# Mutations in a minibinder against a Kushneria fasciclin domain-containing protein

The target was a fasciclin domain-containing protein from Kushneria, with the sequence: MSMWSVRRHYCRGAWLFGLLLSMLMLLPGQAEAQSLLDAARADGHYHWFLRAVRETELEKALSQLSAVTLLAPTDAAFEAMDEEERSKLFSLRNRDRLLDVLNLHIIERDLSLNQALQIGMVGSRQGQALHFETRGDSVTVNGAKVDGAIAHTAQGRLYGLNQVLLPSL

The starting design was an 82-residue minibinder: DLKEKMEIIKKKLEKIAKEENLPEGLFKFTLKDKNGKEFIVFLFNDSKGSDVDFKEKNFEQFLNYKPEDLDKLELIEIEEVQ

Modelled complex:
Amino acid sequence: MSMWSVRRHYCRGAWLFGLLLSMLMLLPGQAEAQSLLDAARADGHYHWFLRAVRETELEKALSQLSAVTLLAPTDAAFEAMDEEERSKLFSLRNRDRLLDVLNLHIIERDLSLNQALQIGMVGSRQGQALHFETRGDSVTVNGAKVDGAIAHTAQGRLYGLNQVLLPSL
Amino acid sequence: DLKEKMEIIKKKLEKIAKEENLPEGLFKFTLKDKNGKEFIVFLFNDSKGSDVDFKEKNFEQFLNYKPEDLDKLELIEIEEVQ
């Protein structure tokens, strides 16, 4: 009985099968830069946020940033807003206000939560500062609790928020 | 005056980053002024262009430094922030 012939056959079969699967797994992931917004879509808890991005036509501007950190409020965060305030925010007449609010949730740098905490106050795309601090065992930004990283791509990071951030007057 | 000071500190940190062969990333610089007081500044080290940032209290210190005081800041420590 030859151990060489049995081992050789299994190795060839396993090698070819493993190589095919490996190339398939690599090609979709490496040939396709997954956007942070695609990660939000796949998660399924960011419908209000994605609607806001779509209605302000912000997706193109986001795709052109060399680095970005997105602080996306969850659907629960939007649904916790005062209903009249939310309705006004999504009114067609308030497109500029909606964009202003969205820009407060965008940092034009790729930051981990530790990096944001070390700096403490980080400028938003809107222009107002985002204050990162610890509260108990959680990280907050302007008082909103930050969920752990939802996605980390070559462009940057996506974090969930439990509240919608609103620009100060 | 503020624009001049921003360029001085940015160029100082960029020179140190080059001398220390720092990789791209975020670095916390701890410096000491002529009075022995610590001054902390962050450098986003990027080949396409670097940028500096401060904690609120360090920005207040920065506003109080004269341009010539920035040249006299001594490096104490560099830490990469992950």
């Amino acid at each position: 009985m030859s151990m060489w012939s049995v081992r050789r056959h299994y190795c060839r079969g396993a090698w070819l099968f493993g190589l095919l699967l490996s190339m398939l797994m690599l090609l979709p992931g490496q040939a396709e830069a997954q956007s942070l917004l695609d990660a939000a879509r796949a998660d399924g808890h960011y419908h209000w946020f994605l609607r806001a991005v779509r209605e302000t036509e912000l997706e193109k501007a986001l795709s052109q940033l060399s680095a970005v950190t997105l602080l996306a409020p969850t659907d629960a965060a939007f649904e916790a807003m005062d209903e009249e305030e939310r309705s006004k925010l999504f009114s067609l007449r308030n497109r500029d206000r909606l964009l202003d609010v969205l820009n407060l949730h965008i940092i034009e740098r790729d930051l981990s939560l530790n990096q944001a905490l070390q700096i403490g106050m980080v400028g938003s795309r809107q222009g107002q500062a985002l204050h990162f601090e610890t509260r108990g065992d959680s990280v907050t930004v302007n008082g909103a609790k930050v969920d752990g990283a939802i996605a980390h791509t070559a462009q940057g990071r996506l974090y969930g928020l439990n509240q919608v951030l609103l620009p100060s007057l | 005056d503020l624009k001049e000071k921003m360029e001085i500190i940015k160029k100082k940190l960029e020179k140190i980053a080059k001398e220390e062969n720092l990789p791209e990333g975020l670095f916390k610089f701890t410096l000491k002024d002529k009075n022995g007081k610590e001054f902390i500044v962050f450098l986003f080290n990027d080949s396409k262009g670097s940028d500096v940032d401060f904690k609120e209290k360090n920005f207040e210190q920065f506003l109080n430094y004269k341009p010539e005081d920035l040249d006299k800041l001594e490096l104490i420590e560099i830490e990469e922030v992950q």

No experiment stands behind the structures or binding outcomes described here; all are computed predictions.

## The first strand and the surrounding scaffold

Glutamine in place of Leu26, on the binder's first strand, was predicted to make it bind the target far worse. The leucine had rested against the target's helical residues Gln115 and Ile119, whereas the variant could not be placed on the target with confidence. A polar amide was probably a poor partner for the hydrocarbon side chain of Ile119. The starting design remained the incumbent.

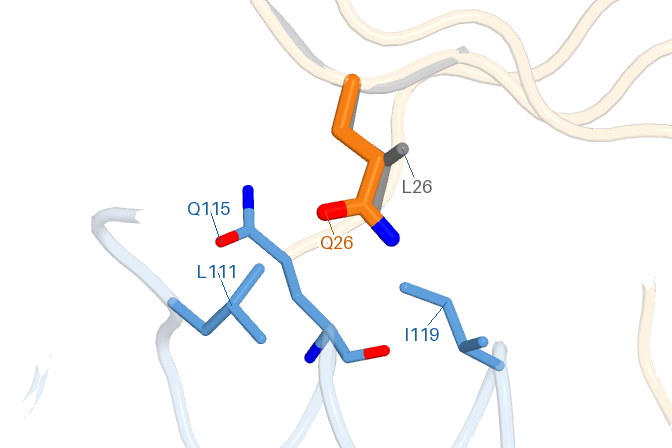
Glutamine (orange) in place of Leu26 (gray), laid onto the earlier design's pose, with target residues Leu111, Gln115 and Ile119 in blue. In every panel, a dashed line is a polar contact in that particular model; the text goes by what most predictions agree on, which may be fewer bonds.

Once methionine stood in place of Leu26 and tyrosine in place of Glu56, predicted affinity was higher, and this variant became the incumbent. Met26 kept the packing against target Gln115 and Ile119. On the second helix, Glu56 had grazed target Met121, while Tyr56 made no lasting contact; the binder's Asp53 also stopped packing against Ile119. Flexible, nonpolar methionine may have fitted the target helix better, but this variant could not separate the two mutations.

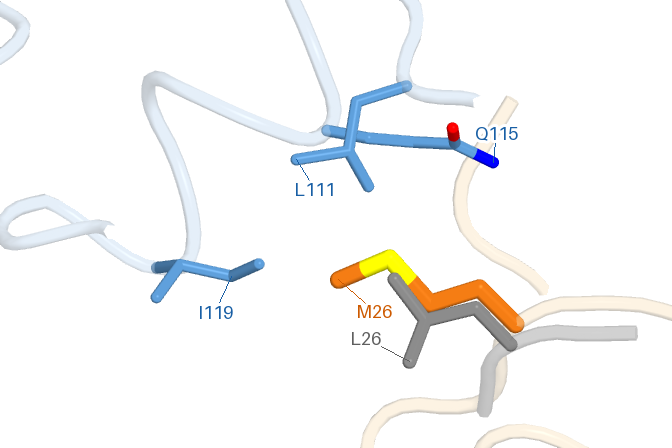
Methionine in place of Leu26, with the old binder laid onto the new pose, beside target Leu111, Gln115 and Ile119.

Leucine in place of Ile8, together with tyrosine in place of Ile78, was computed to stabilize binding, and both were carried forward. These positions, on the binder's first helix and fourth strand respectively, had no steady contact with the target before or after, so the contacts did not explain the gain.

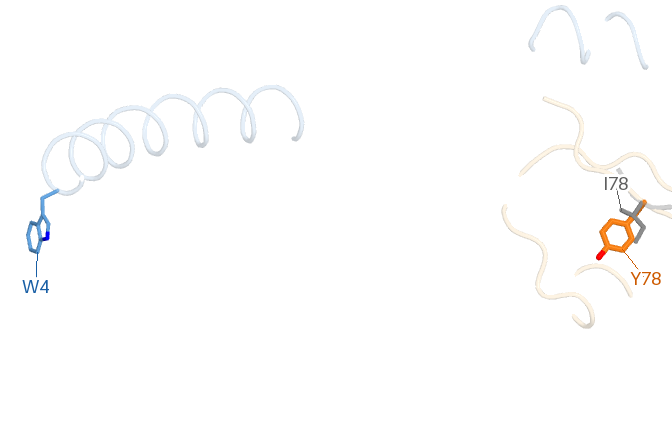
Tyrosine in place of Ile78, shown with target Trp4.

The variant with glutamate in place of Met26 was modelled as binding far less tightly than the incumbent. Methionine's packing against target Gln115 and Ile119 gave way to a complex with no reliable arrangement. Burying a carboxylate is costly, and this result, like that for glutamine, suggested that the position needed a nonpolar side chain.

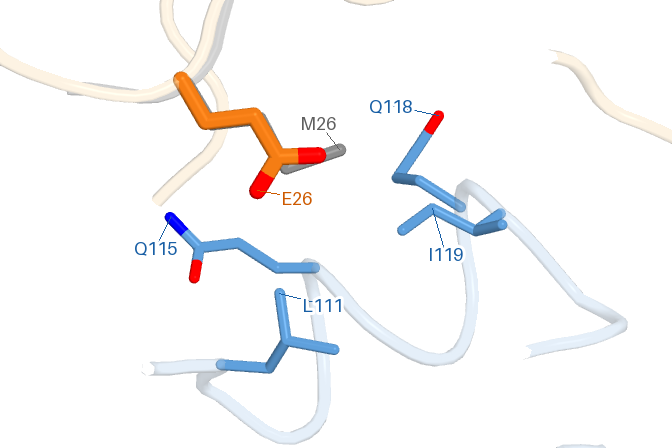
Glutamate in place of Met26, laid onto the earlier pose, with target Leu111, Gln115, Gln118 and Ile119.

## The central strands and the C-terminal loop

With tyrosine installed in place of both Phe42 and Val81, the design was predicted to be a far inferior binder. Phe42, on the second strand, had lain against target Gln118 and Ile119. Val81, in the terminal loop, had packed against target Gln115 and Gln118 and made a backbone hydrogen bond to Gln115. No dependable binding mode emerged for the variant. The added hydroxyl at 42 or the added bulk at 81 could have been responsible.

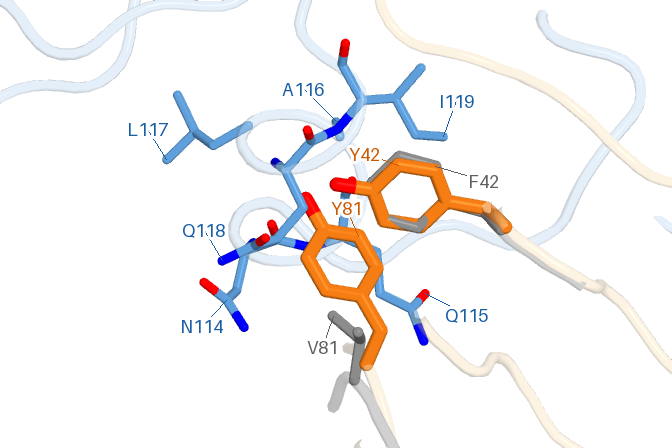
Tyrosines in place of Val81 and Phe42, laid onto the earlier pose, with target Asn114 through Ile119.

Methionine in place of Phe44 and asparagine in place of Val81 made predicted binding much worse. Phe44, also on the second strand, had spanned target Arg109, Leu111 and Ile119, linking the loop and helix of the site. The variant's position on the target was uncertain. It had given up both an aromatic ring and a small nonpolar side chain, and neither change could be blamed alone.

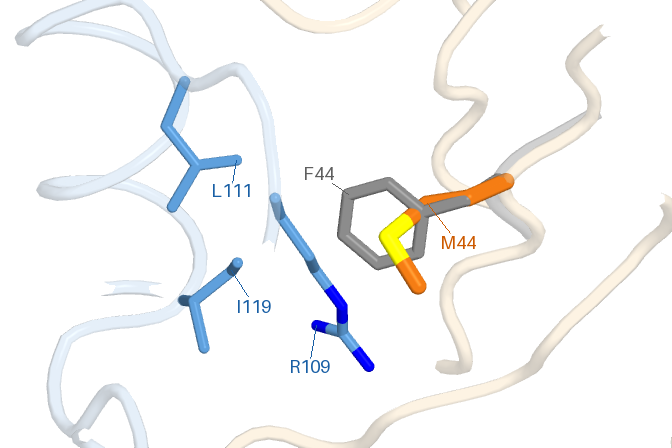
Methionine in place of Phe44, laid onto the earlier pose, with target Arg109, Leu111 and Ile119.

Once the sequence carried leucine in place of Phe42 and tryptophan in place of Asp53, computed affinity was far lower. Leu42 still reached target Gln118 and Ile119. Asp53, on the third strand, had packed against target Arg109 and formed a salt bridge with it, whereas Trp53 lay against Ile119. The binder's Asp46 gained a salt bridge to Arg109, and its Lys48 a hydrogen bond to the backbone of target Glu108, but these apparently could not make up for the lost ring, the lost charge, or both.

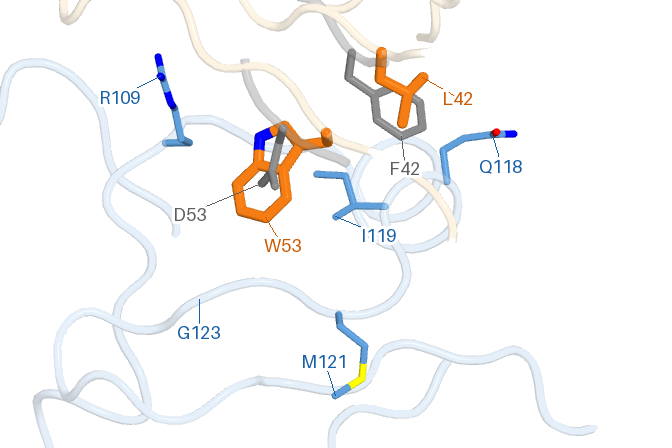
Tryptophan in place of Asp53 and leucine in place of Phe42, with target Arg109, Gln118, Ile119, Met121 and Gly123.

Asparagine in place of Gln82, the binder's last residue, was predicted to stabilize binding and entered the incumbent. Both residues made a backbone hydrogen bond to target Ser112. Asparagine carries the same amide on a shorter side chain, which may have suited the terminus, although the unchanged contact offered no explanation.

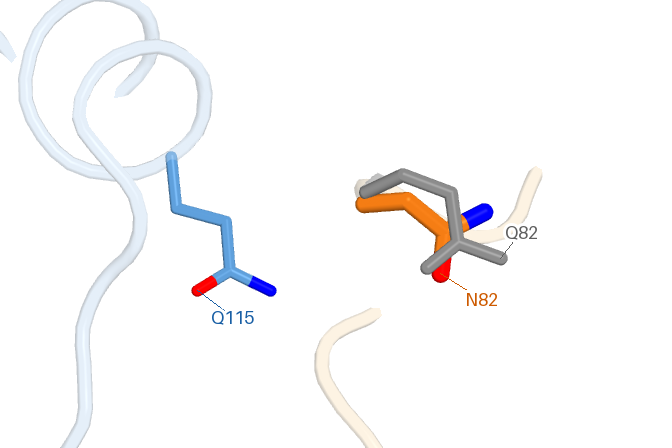
Asparagine in place of Gln82, shown with target Gln115.

## The nonpolar contacts around target Ile119

The complex formed with methionine in place of Phe44, now the only mutation, was modelled as far weaker than the incumbent's. Where the ring had covered target Arg109, Leu111 and Ile119, methionine only brushed Arg109, and the binder's Asp53 lost its packing against that arginine. Nonpolar character alone seemed insufficient here; a broad, flat ring was probably needed to reach across the patch.

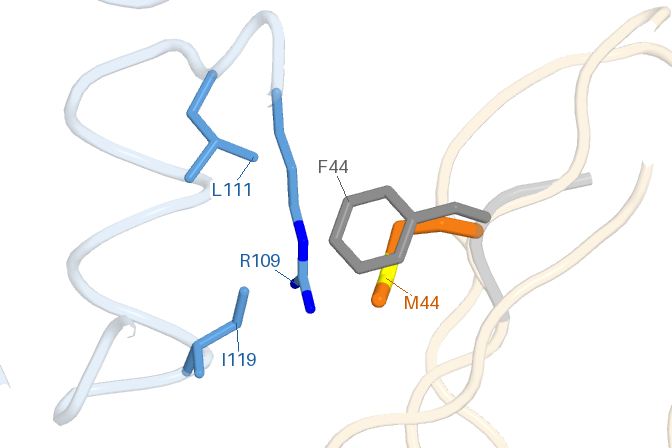
Methionine in place of Phe44, beside target Arg109, Leu111 and Ile119.

With leucine installed in place of Met26 and methionine in place of Phe44, the design was expected to be a much poorer binder. Leu26 retained the contacts with target Gln115 and Ile119, but Met44 merely skimmed target Arg109, Asp110 and Leu111. The binder's Asp53 shifted its packing from Arg109 to Ile119. Restoring the original leucine thus did not rescue the loss of the ring.

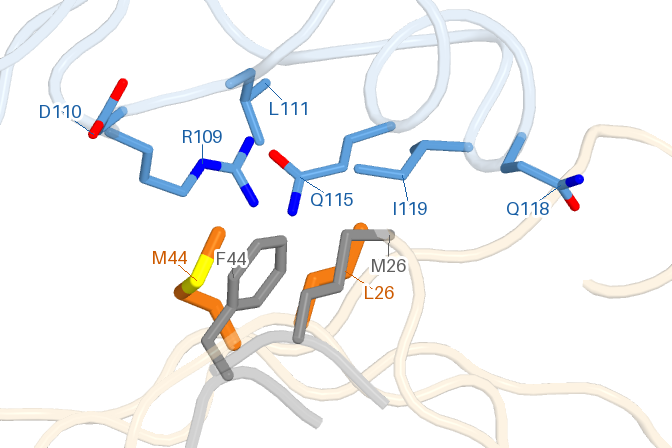
Leucine in place of Met26 and methionine in place of Phe44, with target Arg109, Asp110, Leu111, Gln115, Gln118 and Ile119.

Leucine in place of Met26, by itself, was predicted to make the design bind far worse. Both side chains met target Gln115 and Ile119, and the only contact lost was the packing of the binder's Asp53 against target Arg109. The contacts therefore explained little of so large a drop, though an unbranched side chain may have let the binder settle more favorably. This reversal suggested that methionine had contributed to the earlier gain made alongside Tyr56.

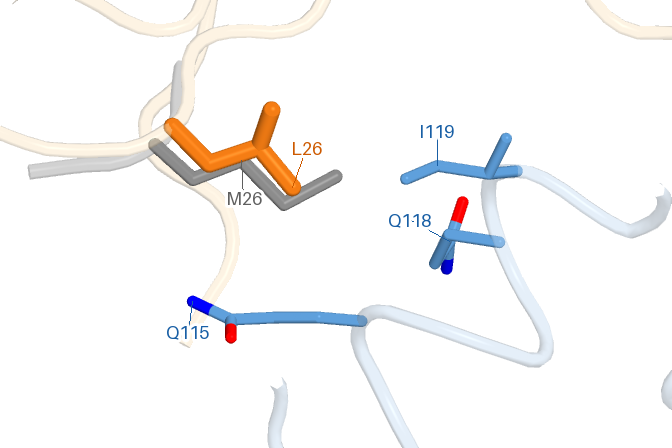
Leucine in place of Met26, beside target Gln115, Gln118 and Ile119.

## The residues facing target Gln118

Once arginine stood in place of Lys55, in a binder loop, predicted affinity was higher, and the variant became the incumbent. Lysine had simply leaned against target Gln118. Arginine formed hydrogen bonds to both the side chain and the backbone of Gln118 and packed against target Ile119. Because the charge was unchanged, the gain probably came from the reach and hydrogen-bonding capacity of the guanidinium group.

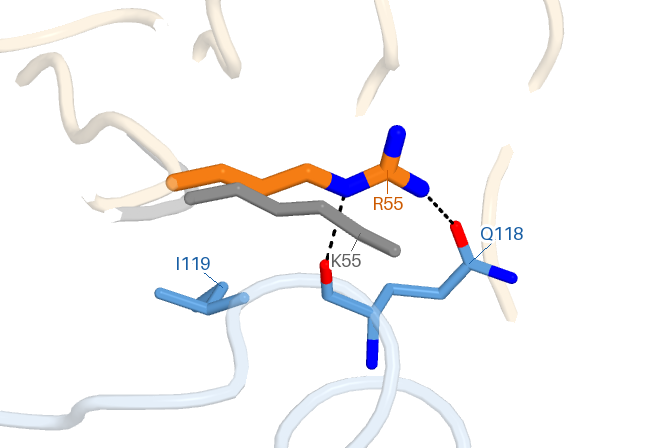
Arginine in place of Lys55, beside target Gln118 and Ile119.

Leucine in place of Lys28, combined with tyrosine in place of Phe42, was computed to be strongly destabilizing for binding. Position 28, on the first strand, made only glancing contact with target Gln118 in either form. Tyr42 kept the packing against Gln118 and Ile119 and added hydrogen bonds to the side chain and backbone of Gln118, so the contacts did not account for the loss. The hydroxyl may have cost more to strip of water than its bonds repaid, or Lys28 may have mattered in another way.

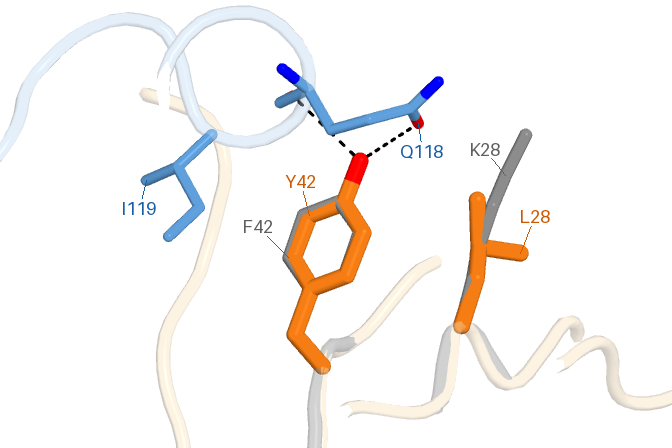
Tyrosine in place of Phe42 and leucine in place of Lys28, with the old binder laid onto the new pose, beside target Gln118 and Ile119.

The variant with only leucine in place of Phe42 was modelled as binding far less tightly than the incumbent. Leucine still touched target Ile119 but no longer packed against Gln118, and the binder's Phe44 and Arg55 both lost their packing against Ile119. The phenyl ring appeared to support the fit of its neighbors as well as making contacts of its own.

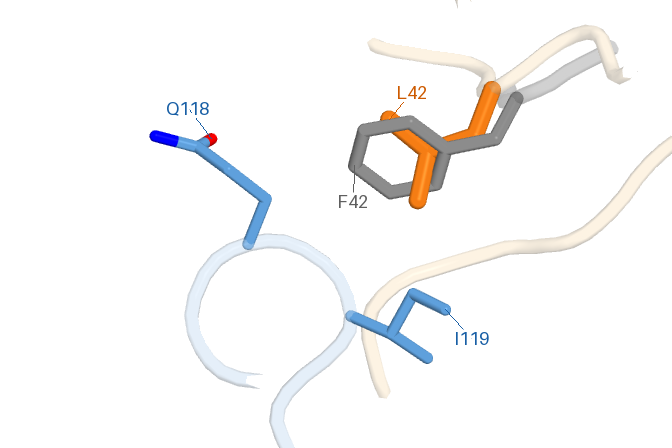
Leucine in place of Phe42, beside target Gln118 and Ile119.

## The polar contacts from target Arg109 to Asn114

With alanine installed in place of Asn82, the design was predicted to be a far inferior binder. In the incumbent, Asn82 by now made backbone hydrogen bonds to both target Ser112 and Asn114, whereas the variant had no well-defined placement. Alanine has the same backbone groups, so the asparagine side chain may have helped hold the terminus in a bonding conformation.

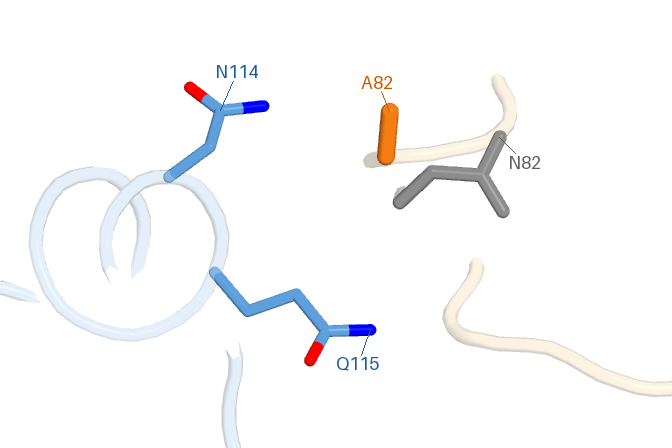
Alanine in place of Asn82, shown with target Asn114 and Gln115.

Phenylalanine in place of Asp53 made computed binding much worse. The salt bridge and packing with target Arg109 disappeared, and the new ring lay against target Ile119, with which the binder's Phe44 lost contact. The binder's Asp46 gained a salt bridge to Arg109 and its Asp51 packed against that arginine, without offsetting the loss. As with tryptophan earlier, an aromatic side chain seemed a poor exchange for a well-placed negative charge.

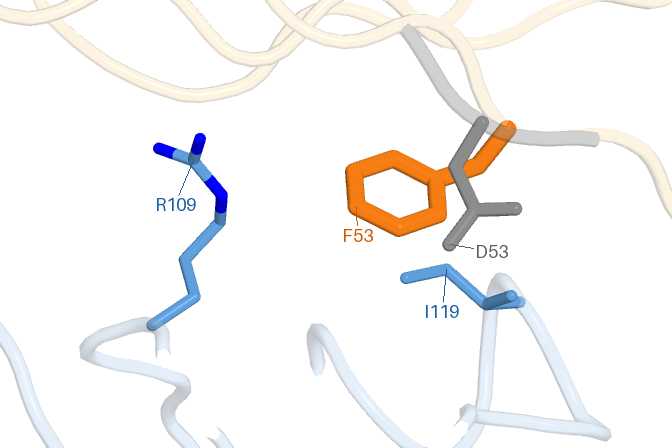
Phenylalanine in place of Asp53, beside target Arg109 and Ile119.

Once leucine stood in place of Asn82, predicted affinity was far lower. The backbone hydrogen bond to target Ser112 survived, but that to Asn114 did not. The binder shifted on the target, its Asp53 losing packing against Arg109 and its Arg55 against Ile119. Since leucine is close to asparagine in size, the result pointed to a preference for a polar terminal residue.

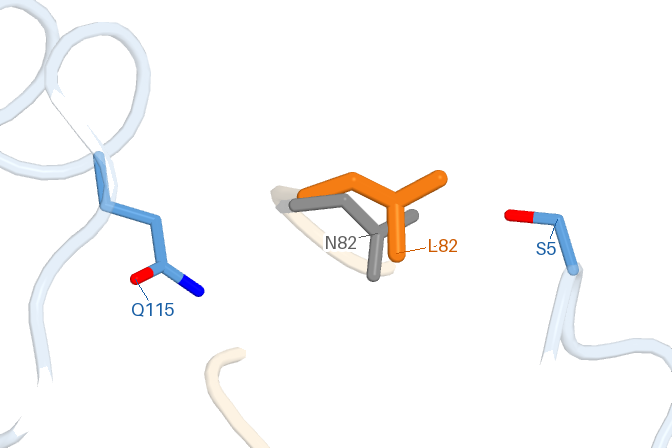
Leucine in place of Asn82, with the old binder laid onto the new pose, shown with target Ser5 and Gln115.

## The interface as a whole

The best design overall was the incumbent established by arginine in place of Lys55: DLKEKMELIKKKLEKIAKEENLPEGMFKFTLKDKNGKEFIVFLFNDSKGSDVDFRYKNFEQFLNYKPEDLDKLELIEYEEVN

It differed from the start by carrying Leu8, Met26, Arg55, Tyr56, Tyr78 and Asn82. It was predicted to bind far better than the starting design, and its interface was modelled with confidence.

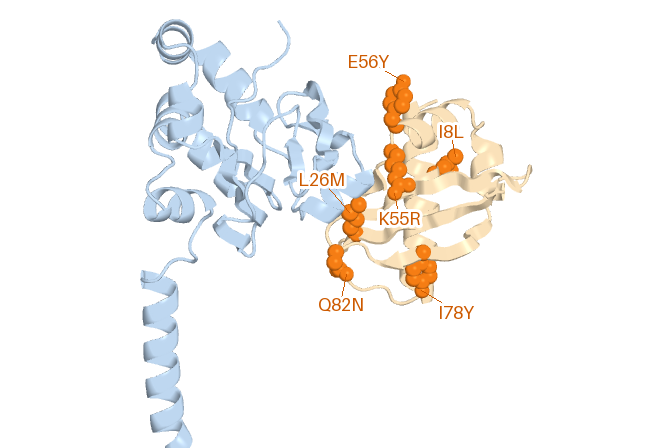
The whole final complex, with the target in pale blue, the binder in pale orange and the side chains that differ from the start as orange spheres.

The predictions favored a binder that surrounded target Ile119 with nonpolar side chains of particular shapes: methionine at 26, which also met Gln115, phenylalanine at 42, which also met Gln118, and phenylalanine at 44, which reached Arg109 and Leu111. Around this core they favored aspartate at 53 to pair with target Arg109, arginine at 55 to hydrogen-bond with target Gln118, and asparagine at 82, with backbone bonds to target Ser112 and Asn114. The binder's Asp51 also paired with Arg109, and its Val81 lay against the target helix, but the former was never mutated and the latter never alone. The separate contributions of Leu8, Tyr56 and Tyr78 remained unresolved.

The predictions disfavored glutamine, glutamate and even leucine at binder position 26, nonaromatic replacements at 42 or 44, aromatic rings at 53, and nonpolar residues at 82. Tyrosine at 42 also fared poorly, though it was only tried with other mutations. Several variants gained hydrogen bonds or salt bridges while losing predicted affinity, so the predictions favored adding polar contacts with the nonpolar core and the acidic partners of target Arg109 left intact.